Redesigning a nanobody against a Pseudomonas histidine kinase

The target is a Pseudomonas histidine kinase, or possibly one domain of it: MDDDDAKHGNVRTFQQDAKRLLAVADDCMAHLHLIANDPDACRCLGTALAALVRRSALAGVDEVTRHAEQLRYLLYGACQQRCLAGPVLPCAQACLTLLAWQLELLDPQTCRIGLDEQEQHRLLDDLTSALYLAGLRGHPSRSPLAFSRAAEDP

The starting nanobody, numbered sequentially rather than by an antibody scheme, is: QVQLQESGGGLVQAGGSLRVSCAASGRTSSIHGTAWFRQAPGKEREFLAAMSKQGTTLYGDSVRGRFTISRDYAKNSVDLQLDGLRPEDTAVYYCAALAKEVVGGYTTFVLYWGQGTQVTVSS

The predicted pose of the binder on its target:
């Protein structure tokens, strides 16, 4: 058995572990819809994402590592500022769902995902915008010029 | 468990259009997202488009701008509109659903596949 076969087995093992970690993260998000900024849910979410970043980096899956790390940083900040509530939650959930599809699209032989990064960037921008607006609501001089986004939920 | 059934495939001339539909049955409340893939003979399965439960869409590079994923609320289906079809689009088109389930005592994501629907594009 050569190194390529062992590498492919490592990526498949990572995929199985990561699906469980994402399901845990999704459960934490569901809890946050019930109890905004719950410290236990925030800690659970942070732990799951940190493990995902670590496991994806060890498996050499750079696209997943980048996406998960960007999401982890944004959500850690949101938890610290107690902004993980309201319109932030659907944006964060959309990012987790994209991670799940990226994991399913990952080719363990090439370690590539055949999906450009445009949607990833759009979802992270949406989350960032929602966090910025949530921070403004917590500031006494909230901006009245916040732009609305088009409704696209079914 | 979730069962998926594709429909709407067929024969069409180059430049034509088709709409393929994916109907889900069974434990559909567990579905987090639905996607379309295709596989031509001798080729690997290719991602085309996905739609999350919240309506967020993604598209693969090869079909961006030509295919459109949408939800039909009347039929409870996730459809893929195939426009500007070319002979190289000839393939079996598969629906897939990403669901959350308990497996071995742990909650995890599980992918379900449909049987596929043939799309053939003639010159």
């Amino acid at each position: 058995m050569d190194d390529d076969d062992a590498k492919h087995g490592n990526v498949r093992t990572f995929q199985q572990d990561a699906k469980r970690l994402l399901a845990v993260a999704d459960d934490c998000m569901a809890h946050l819809h019930l109890i905004a900024n719950d410290p236990d849910a925030c800690r659970c979410l942070g732990t799951a994402l940190a493990a995902l970043v670590r496991r994806s980096a060890l498996a050499g899956v750079d696209e997943v590592t980048r996406h998960a790390e960007q999401l982890r940083y944004l959500l850690y900040g949101a938890c610290q500022q107690r902004c993980l509530a309201g319109p932030v939650l659907p944006c964060a959930q959309a990012c987790l769902t994209l991670l799940a599809w990226q994991l399913e699209l990952l080719d363990p032989q090439t370690c590539r995902i055949g999906l450009d990064e445009q949607e990833q960037h759009r979802l992270l921008d949406d989350l960032t915008s929602a966090l910025y607006l949530a921070g403004l609501r917590g500031h006494p001089s909230r901006s009245p010029l916040a732009f609305s986004r088009a409704a696209e939920d079914p | 468990q979730v069962q998926l059934q594709e429909s709407g495939g067929g024969l069409v001339q180059a430049g034509g259009s088709l709409r393929v539909s994916c109907a889900a049955s069974g434990r559909t409340s567990s579905i987090h997202g639905t996607a379309w893939f295709r596989q031509a003979p001798g080729k690997e399965r290719e991602f085309l488009a996905a739609m999350s439960k919240q309506g967020t869409t993604l598209y693969g590079d090869s079909v961006r701008g030509r295919f459109t994923i949408s939800r039909d609320y009347a039929k409870n289906s996730v459809d893929l509109q195939l426009d500007g079809l070319r002979p190289e689009d000839t393939a079996v088109y598969y629906c897939a659903a990403l669901a959350k389930e308990v497996v071995g005592g742990y909650t995890t994501f599980v992918l379900y596949w449909g049987q596929g629907t043939q799309v053939t594009v003639s010159s």

Every structure and every effect on binding described here comes from computation, and none has been measured.

Trial 1 changes the nanobody's Gly33 to Ala in CDR1 and Thr107 to Val in CDR3, and the variant ranks far worse. In the starting design, Gly33 grazes target Trp101 and Thr107 rests against target Ala23. The variant cannot be placed reliably on the target, so contacts cannot show which change is responsible. The starting design remains the baseline.

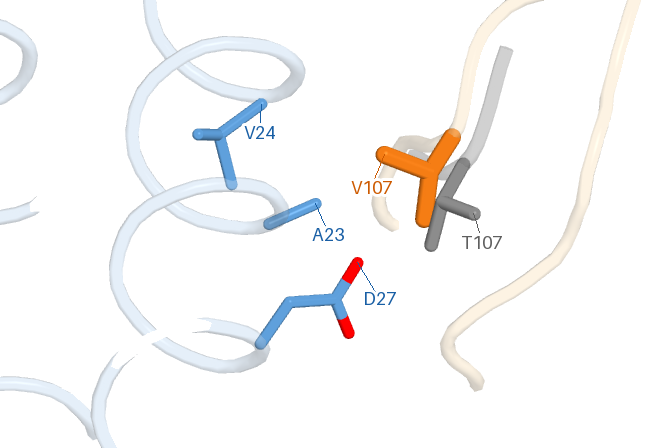
Thr107 to Val near target Ala23, Val24 and Asp27, with the old side chain gray, the new one orange and target residues blue. Dashes in these pictures mark polar contacts in a single prediction; the discussion ignores those that don't recur across predictions.

Trial 2 changes Gln54 to Arg in CDR2 and Tyr106 to Phe in CDR3, and predicted affinity stays about the same. Gln54 only brushes target Gln93 and Thr97, while the longer Arg hydrogen-bonds to target His33 and Gln93, with no evident net benefit. Phe106 lies against target Arg20 as Tyr did. Neither change is kept.

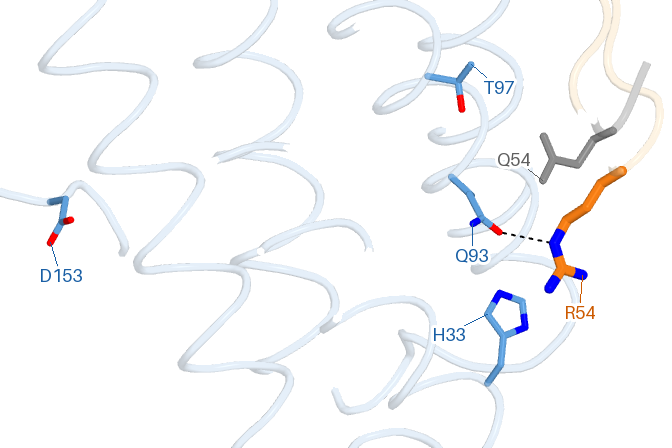
Gln54 to Arg, with target His33, Gln93 and Thr97.

Trial 3, Leu58 to Tyr in CDR2 with Phe109 to Asp in CDR3, gives a much poorer predicted binder. In the baseline, Leu58 meets target Leu98 and Glu119, and Phe109 covers target Leu22, Ala23, Asp26 and Ala100. The variant's placement is uncertain, but trading that ring for a carboxylate beside Asp26 plausibly loses hydrophobic contact and adds repulsion. Tyr58 may contribute too.

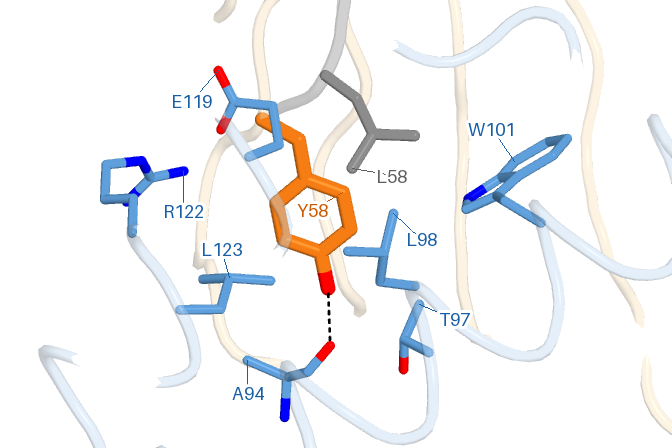
Leu58 to Tyr, with target Leu98, Glu119 and Leu123.

In trial 4, Gly33 to Lys and Leu58 to Phe make the modelled interaction far weaker. No dependable binding position emerges. Both changes add bulk, one beside target Trp101 and the other beside target Leu98, so crowding at either site is a reasonable guess.

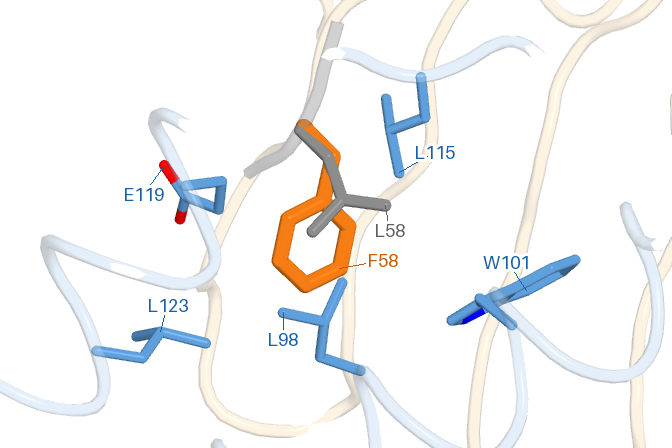
Leu58 to Phe, overlaid on the earlier design's pose, with target Leu98, Trp101 and Glu119.

Trial 5 makes two CDR3 changes, Leu98 to Arg and Thr107 to Ser, and ranks better. Arg98 keeps the leucine's contacts with target Ala100, Trp101 and Glu104, while Ser107 loosens the contact with target Ala23. Arginine may suit this spot because its hydrocarbon stem can lie against the tryptophan while its charge sits near the glutamate, though the trial does not separate the two changes. Both enter the baseline.

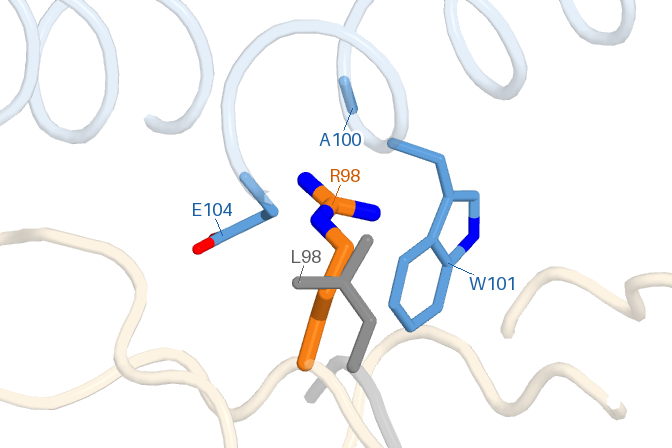
Nanobody Leu98 to Arg, with target Ala100, Trp101 and Glu104.

Trial 6 changes only Gly33 to Ser, and predicted affinity increases. Where glycine hardly reached target Trp101, serine sits against it and forms a hydrogen bond. The nanobody's Arg98 also gains a salt bridge to target Glu104. A small hydroxyl side chain seems to fill the available space and may help settle neighboring CDR3. Ser33 is carried forward.

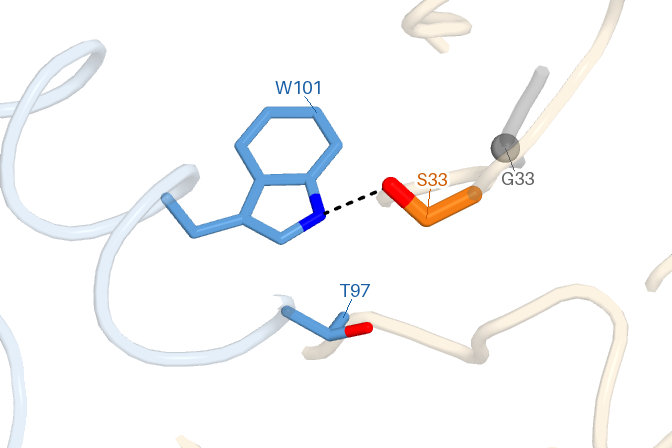
Gly33 to Ser, with target Thr97 and Trp101.

Trial 7, Thr56 to Val in CDR2, ranks about level with the baseline. Thr56 contacts target Ala94 and Leu123, whereas the similarly sized Val contacts Gln93 and Ala94. The nanobody's Leu58 picks up Leu123, and its Arg64 reaches target Arg122. This looks like a redistribution of contacts, and Thr56 stays.

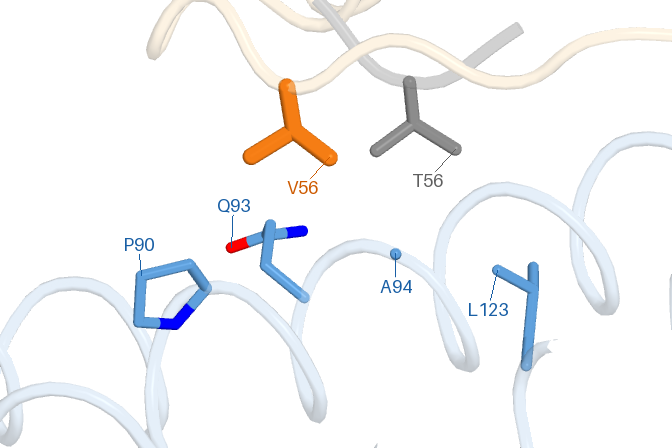
Thr56 to Val, with target Pro90, Gln93, Ala94 and Leu123.

Trial 8 pairs Thr34 to His in CDR1 with Lys100 to Leu in CDR3, and is inferior by the score. Position 34 only skims target Trp101 with either residue. Lys100 forms salt bridges with target Asp26 and Asp27, and leucine loses both, keeping just the contact with target Ala23. The missing charge pairing is the likelier cause, although His34 is not tested alone.

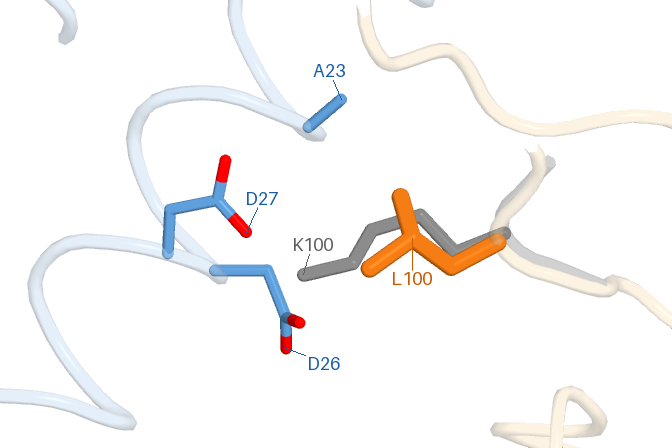
Lys100 to Leu, with target Ala23, Asp26 and Asp27.

With Ser52 to Met in CDR2 and Ala96 to Leu in CDR3, trial 9 sees predicted affinity decrease sharply. Locally, both gain contact: Met52 adds target Ala94 to Thr97, and Leu96 presses on target Trp101, which alanine only grazed. Elsewhere, the nanobody's His32 loses its hydrogen bond to target Asp26, and its Leu111 comes off Trp101. The larger side chains may be pushing other parts of the interface apart.

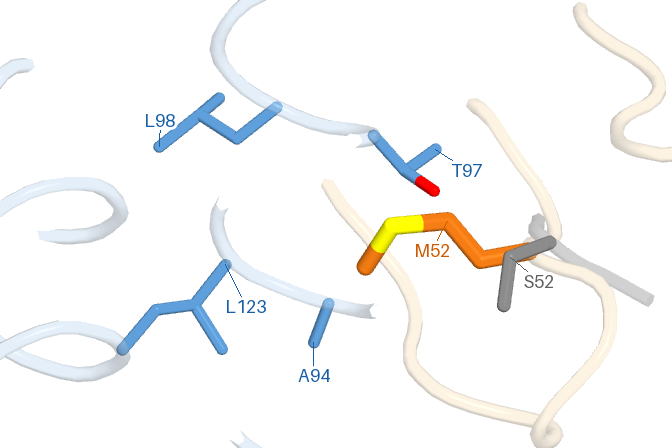
Ser52 to Met, with target Ala94, Thr97 and Leu98.

Trial 10 combines His32 to Arg in CDR1 with Thr56 to Val, and the result is a better predicted binder. The histidine's hydrogen bond to target Asp26 gives way to a salt bridge. Val56 lies against target Pro90, Gln93 and Ala94, and Leu58 again takes over target Leu123. Since Val56 alone made little difference to this same baseline in trial 7, Arg32 probably drives the gain, perhaps with the valine's help. Both join the baseline.

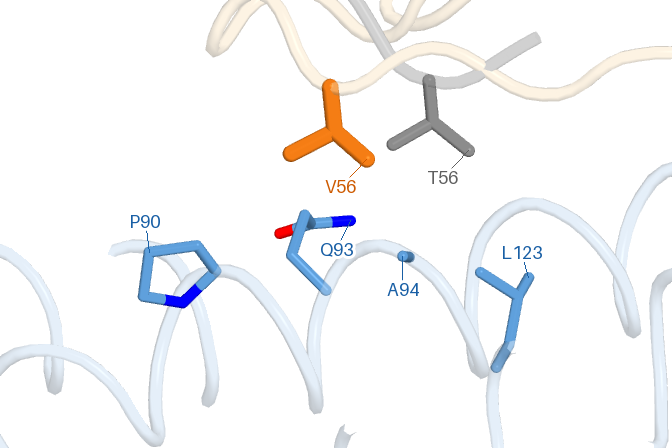
Thr56 to Val among target Pro90, Gln93, Ala94 and Leu123.

Trial 11 changes Ser33 to Asp and Thr34 to Ile, and the modelled interaction gets weaker. Asp33 still hydrogen-bonds to target Trp101 and also touches Thr97, while Ile34 remains marginal. However, Arg98 loses its salt bridge to target Glu104, and the nanobody's Tyr59 loses a backbone hydrogen bond to target Glu119. The pair may shift the fit enough to disturb these other contacts.

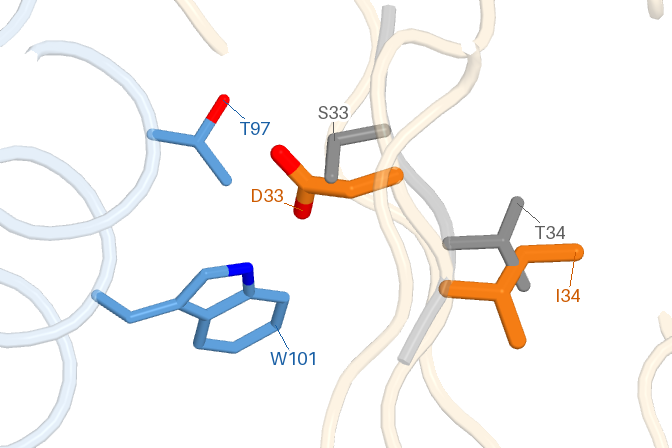
Ser33 to Asp and Thr34 to Ile, with target Thr97 and Trp101.

Trial 12, Thr108 to Ile and Leu111 to Arg in CDR3, ranks worse. Position 108 moves from target Arg20 to Lys19. Arg111 gains a salt bridge to target Glu104 and a hydrogen bond to its backbone, but gives up the leucine's contact with target Trp101, and Ser33 also stops fitting snugly against that ring. The new polar bonds apparently do not make up for poorer coverage of the tryptophan.

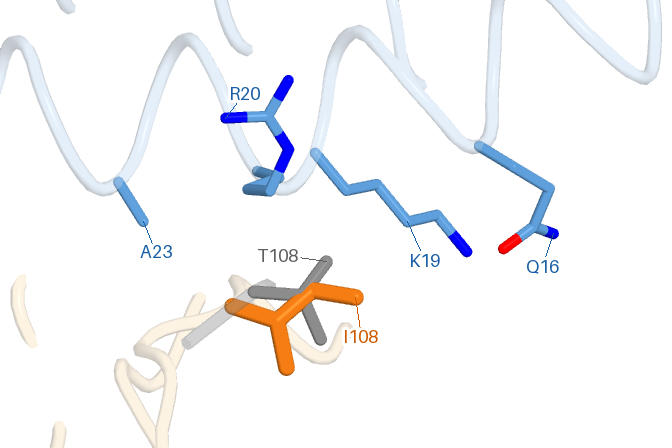
Thr108 to Ile, with target Lys19, Arg20 and Ala23.

Trial 13 changes Arg98 to Asp and Phe109 to Arg, and is far inferior by the score. Asp98 still touches target Trp101 but puts a negative charge beside Glu104, where there was a salt bridge. Arg109 pairs with target Asp26 and keeps Leu22 but loses Ala23. Meanwhile, Lys100 loses its own bridge to Asp26, and Gln54 and Thr108 slip off target Gln93 and Arg20, respectively. Repulsion and the missing aromatic ring could both contribute.

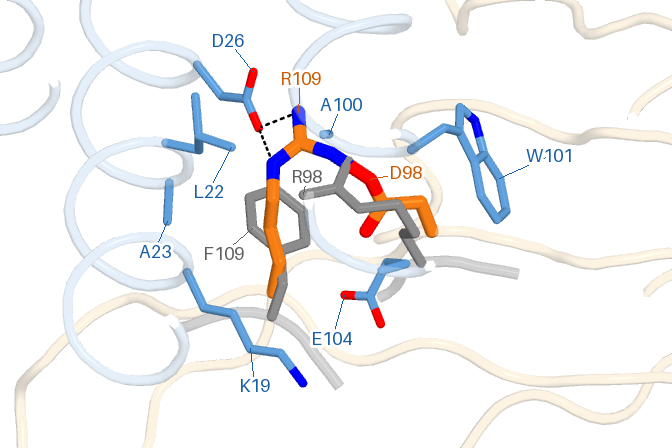
Arg98 to Asp and Phe109 to Arg, with target Leu22, Asp26, Trp101 and Glu104.

In trial 14, Leu58 to Asn and Arg98 to Leu produce a much poorer predicted binder. Its position on the target is unreliable, so only the old contacts offer clues. Leu58 sits among target Ala94, Thr97, Leu98 and Leu123, a largely nonpolar patch unlikely to welcome an amide. Returning the nanobody's position 98 to leucine also removes the charge that pairs with target Glu104.

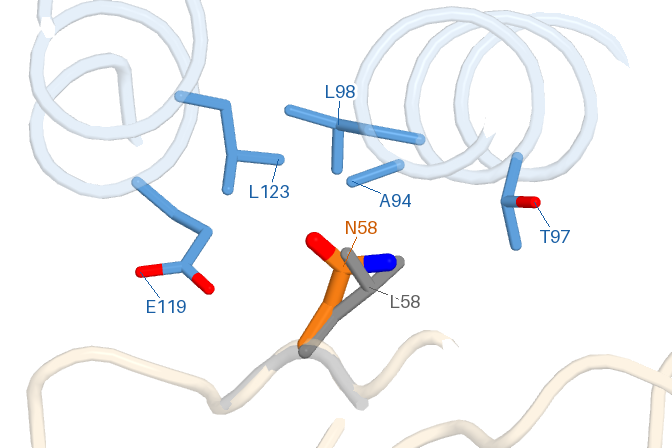
Leu58 to Asn, overlaid on the earlier design's pose, with target Ala94, Thr97, Leu98 and Leu123.

Trial 15 introduces Lys100 to Pro and Leu111 to Phe, and predicted affinity falls steeply. Pro100 has no lasting contact with the target, so the lysine's bridges to Asp26 and Asp27 disappear. Phe111 keeps target Trp101 and Glu104 and adds Lys19. Arg98 now pairs with Asp26 and no longer lies against Glu104, which the nanobody's Trp113 engages, while Ser33 and Gln54 lose close contacts. This suggests a rearranged loop, possibly because proline constrains the backbone.

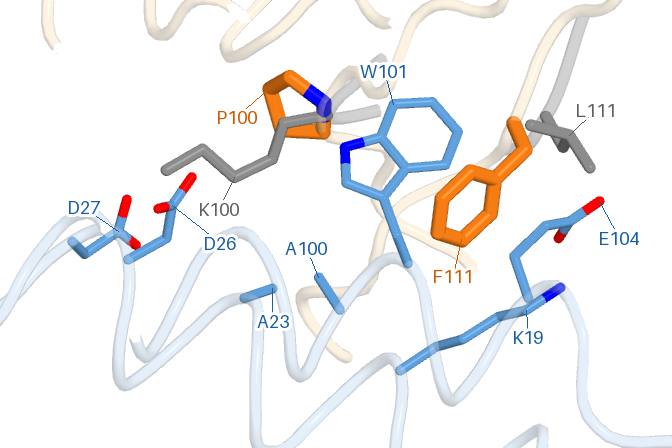
Lys100 to Pro and Leu111 to Phe, with target Asp26, Asp27, Trp101 and Glu104.

Trial 16 makes the single change Ser33 to Leu and ranks far worse. The complex can no longer be modelled with confidence. Leucine cannot replace the serine's side-chain hydrogen bond to target Trp101, and it is probably too bulky for the space beside that ring.

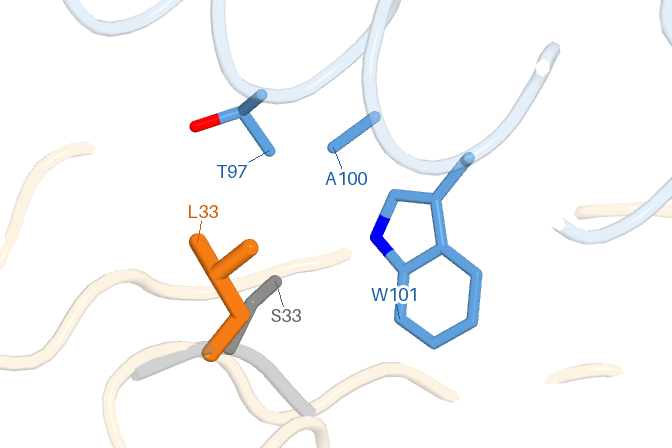
Ser33 to Leu, with target Thr97, Ala100 and Trp101.

Trial 17 changes Ser33 to Asn and Thr108 to Asn, and the modelled interaction becomes much weaker. Asn33 retains the contact and hydrogen bond with target Trp101 and adds Thr97. Asn108 only brushes target Lys19, Arg20 and Ala23, whereas threonine rested against Arg20. These modest differences do not readily explain so large a drop.

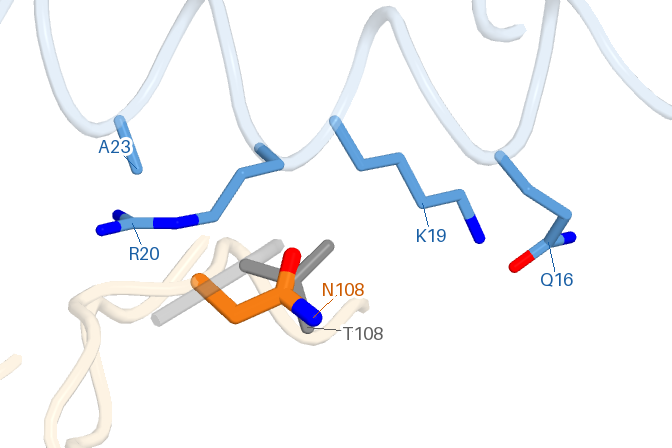
Thr108 to Asn, with target Lys19, Arg20 and Ala23.

Trial 18, Tyr106 to Gln, leaves predicted affinity essentially unchanged. Glutamine stays against target Arg20 and adds a hydrogen bond to it. Together with Phe in trial 2, this suggests a tolerant position where several side chains can lie along the arginine. The baseline keeps Tyr106.

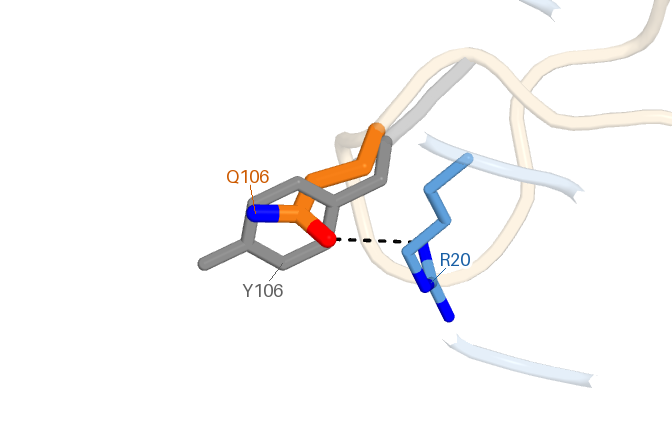
Tyr106 to Gln, with target Arg20.

The best design overall is the one from trial 10, carrying His32 to Arg, Gly33 to Ser, Thr56 to Val, Leu98 to Arg and Thr107 to Ser. It ranks far better than the start, and its interface is predicted with confidence.

Its sequence is: QVQLQESGGGLVQAGGSLRVSCAASGRTSSIRSTAWFRQAPGKEREFLAAMSKQGVTLYGDSVRGRFTISRDYAKNSVDLQLDGLRPEDTAVYYCAARAKEVVGGYSTFVLYWGQGTQVTVSS

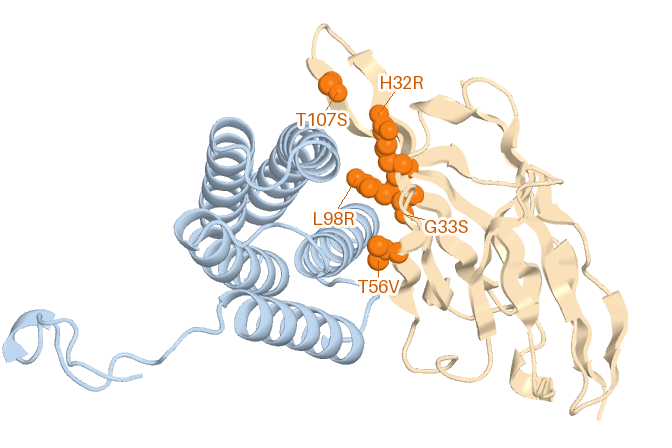
The whole final complex, with the target pale blue, the nanobody pale orange and side chains that differ from the start as orange spheres.

For this target, the predictions favor a binder that closely surrounds Trp101. The nanobody does this with small residues (Ser33, Ala35, Ala50 and Ala96) alongside Phe37, Arg98 and Leu111. Position 33 appears to need a side chain that is both small and able to hydrogen-bond. Serine improves the ranking on its own, leucine greatly lowers it, and Ala, Lys, Asp and Asn all occur in pairs that rank worse.

The predictions also favor positive charges facing the target's acids, with Arg32 at Asp26, Lys100 at Asp26 and Asp27, and Arg98 at Glu104. Hydrophobic side chains look preferable at Leu58, on the target's Ala94, Leu98 and Leu123 patch, and at Phe109, over target Leu22 and Ala23, although that evidence comes from paired changes. Positions 54, 56 and 106 seem more forgiving.

The changes to avoid, by these predictions, are extra bulk around target Trp101, an acid facing its Asp26 or Glu104, loss of the nanobody's Lys100, and trading an established hydrophobic contact for a salt bridge. Several variants gain a bond and still rank no better, so judge each new contact against what the rest of the modelled interface loses.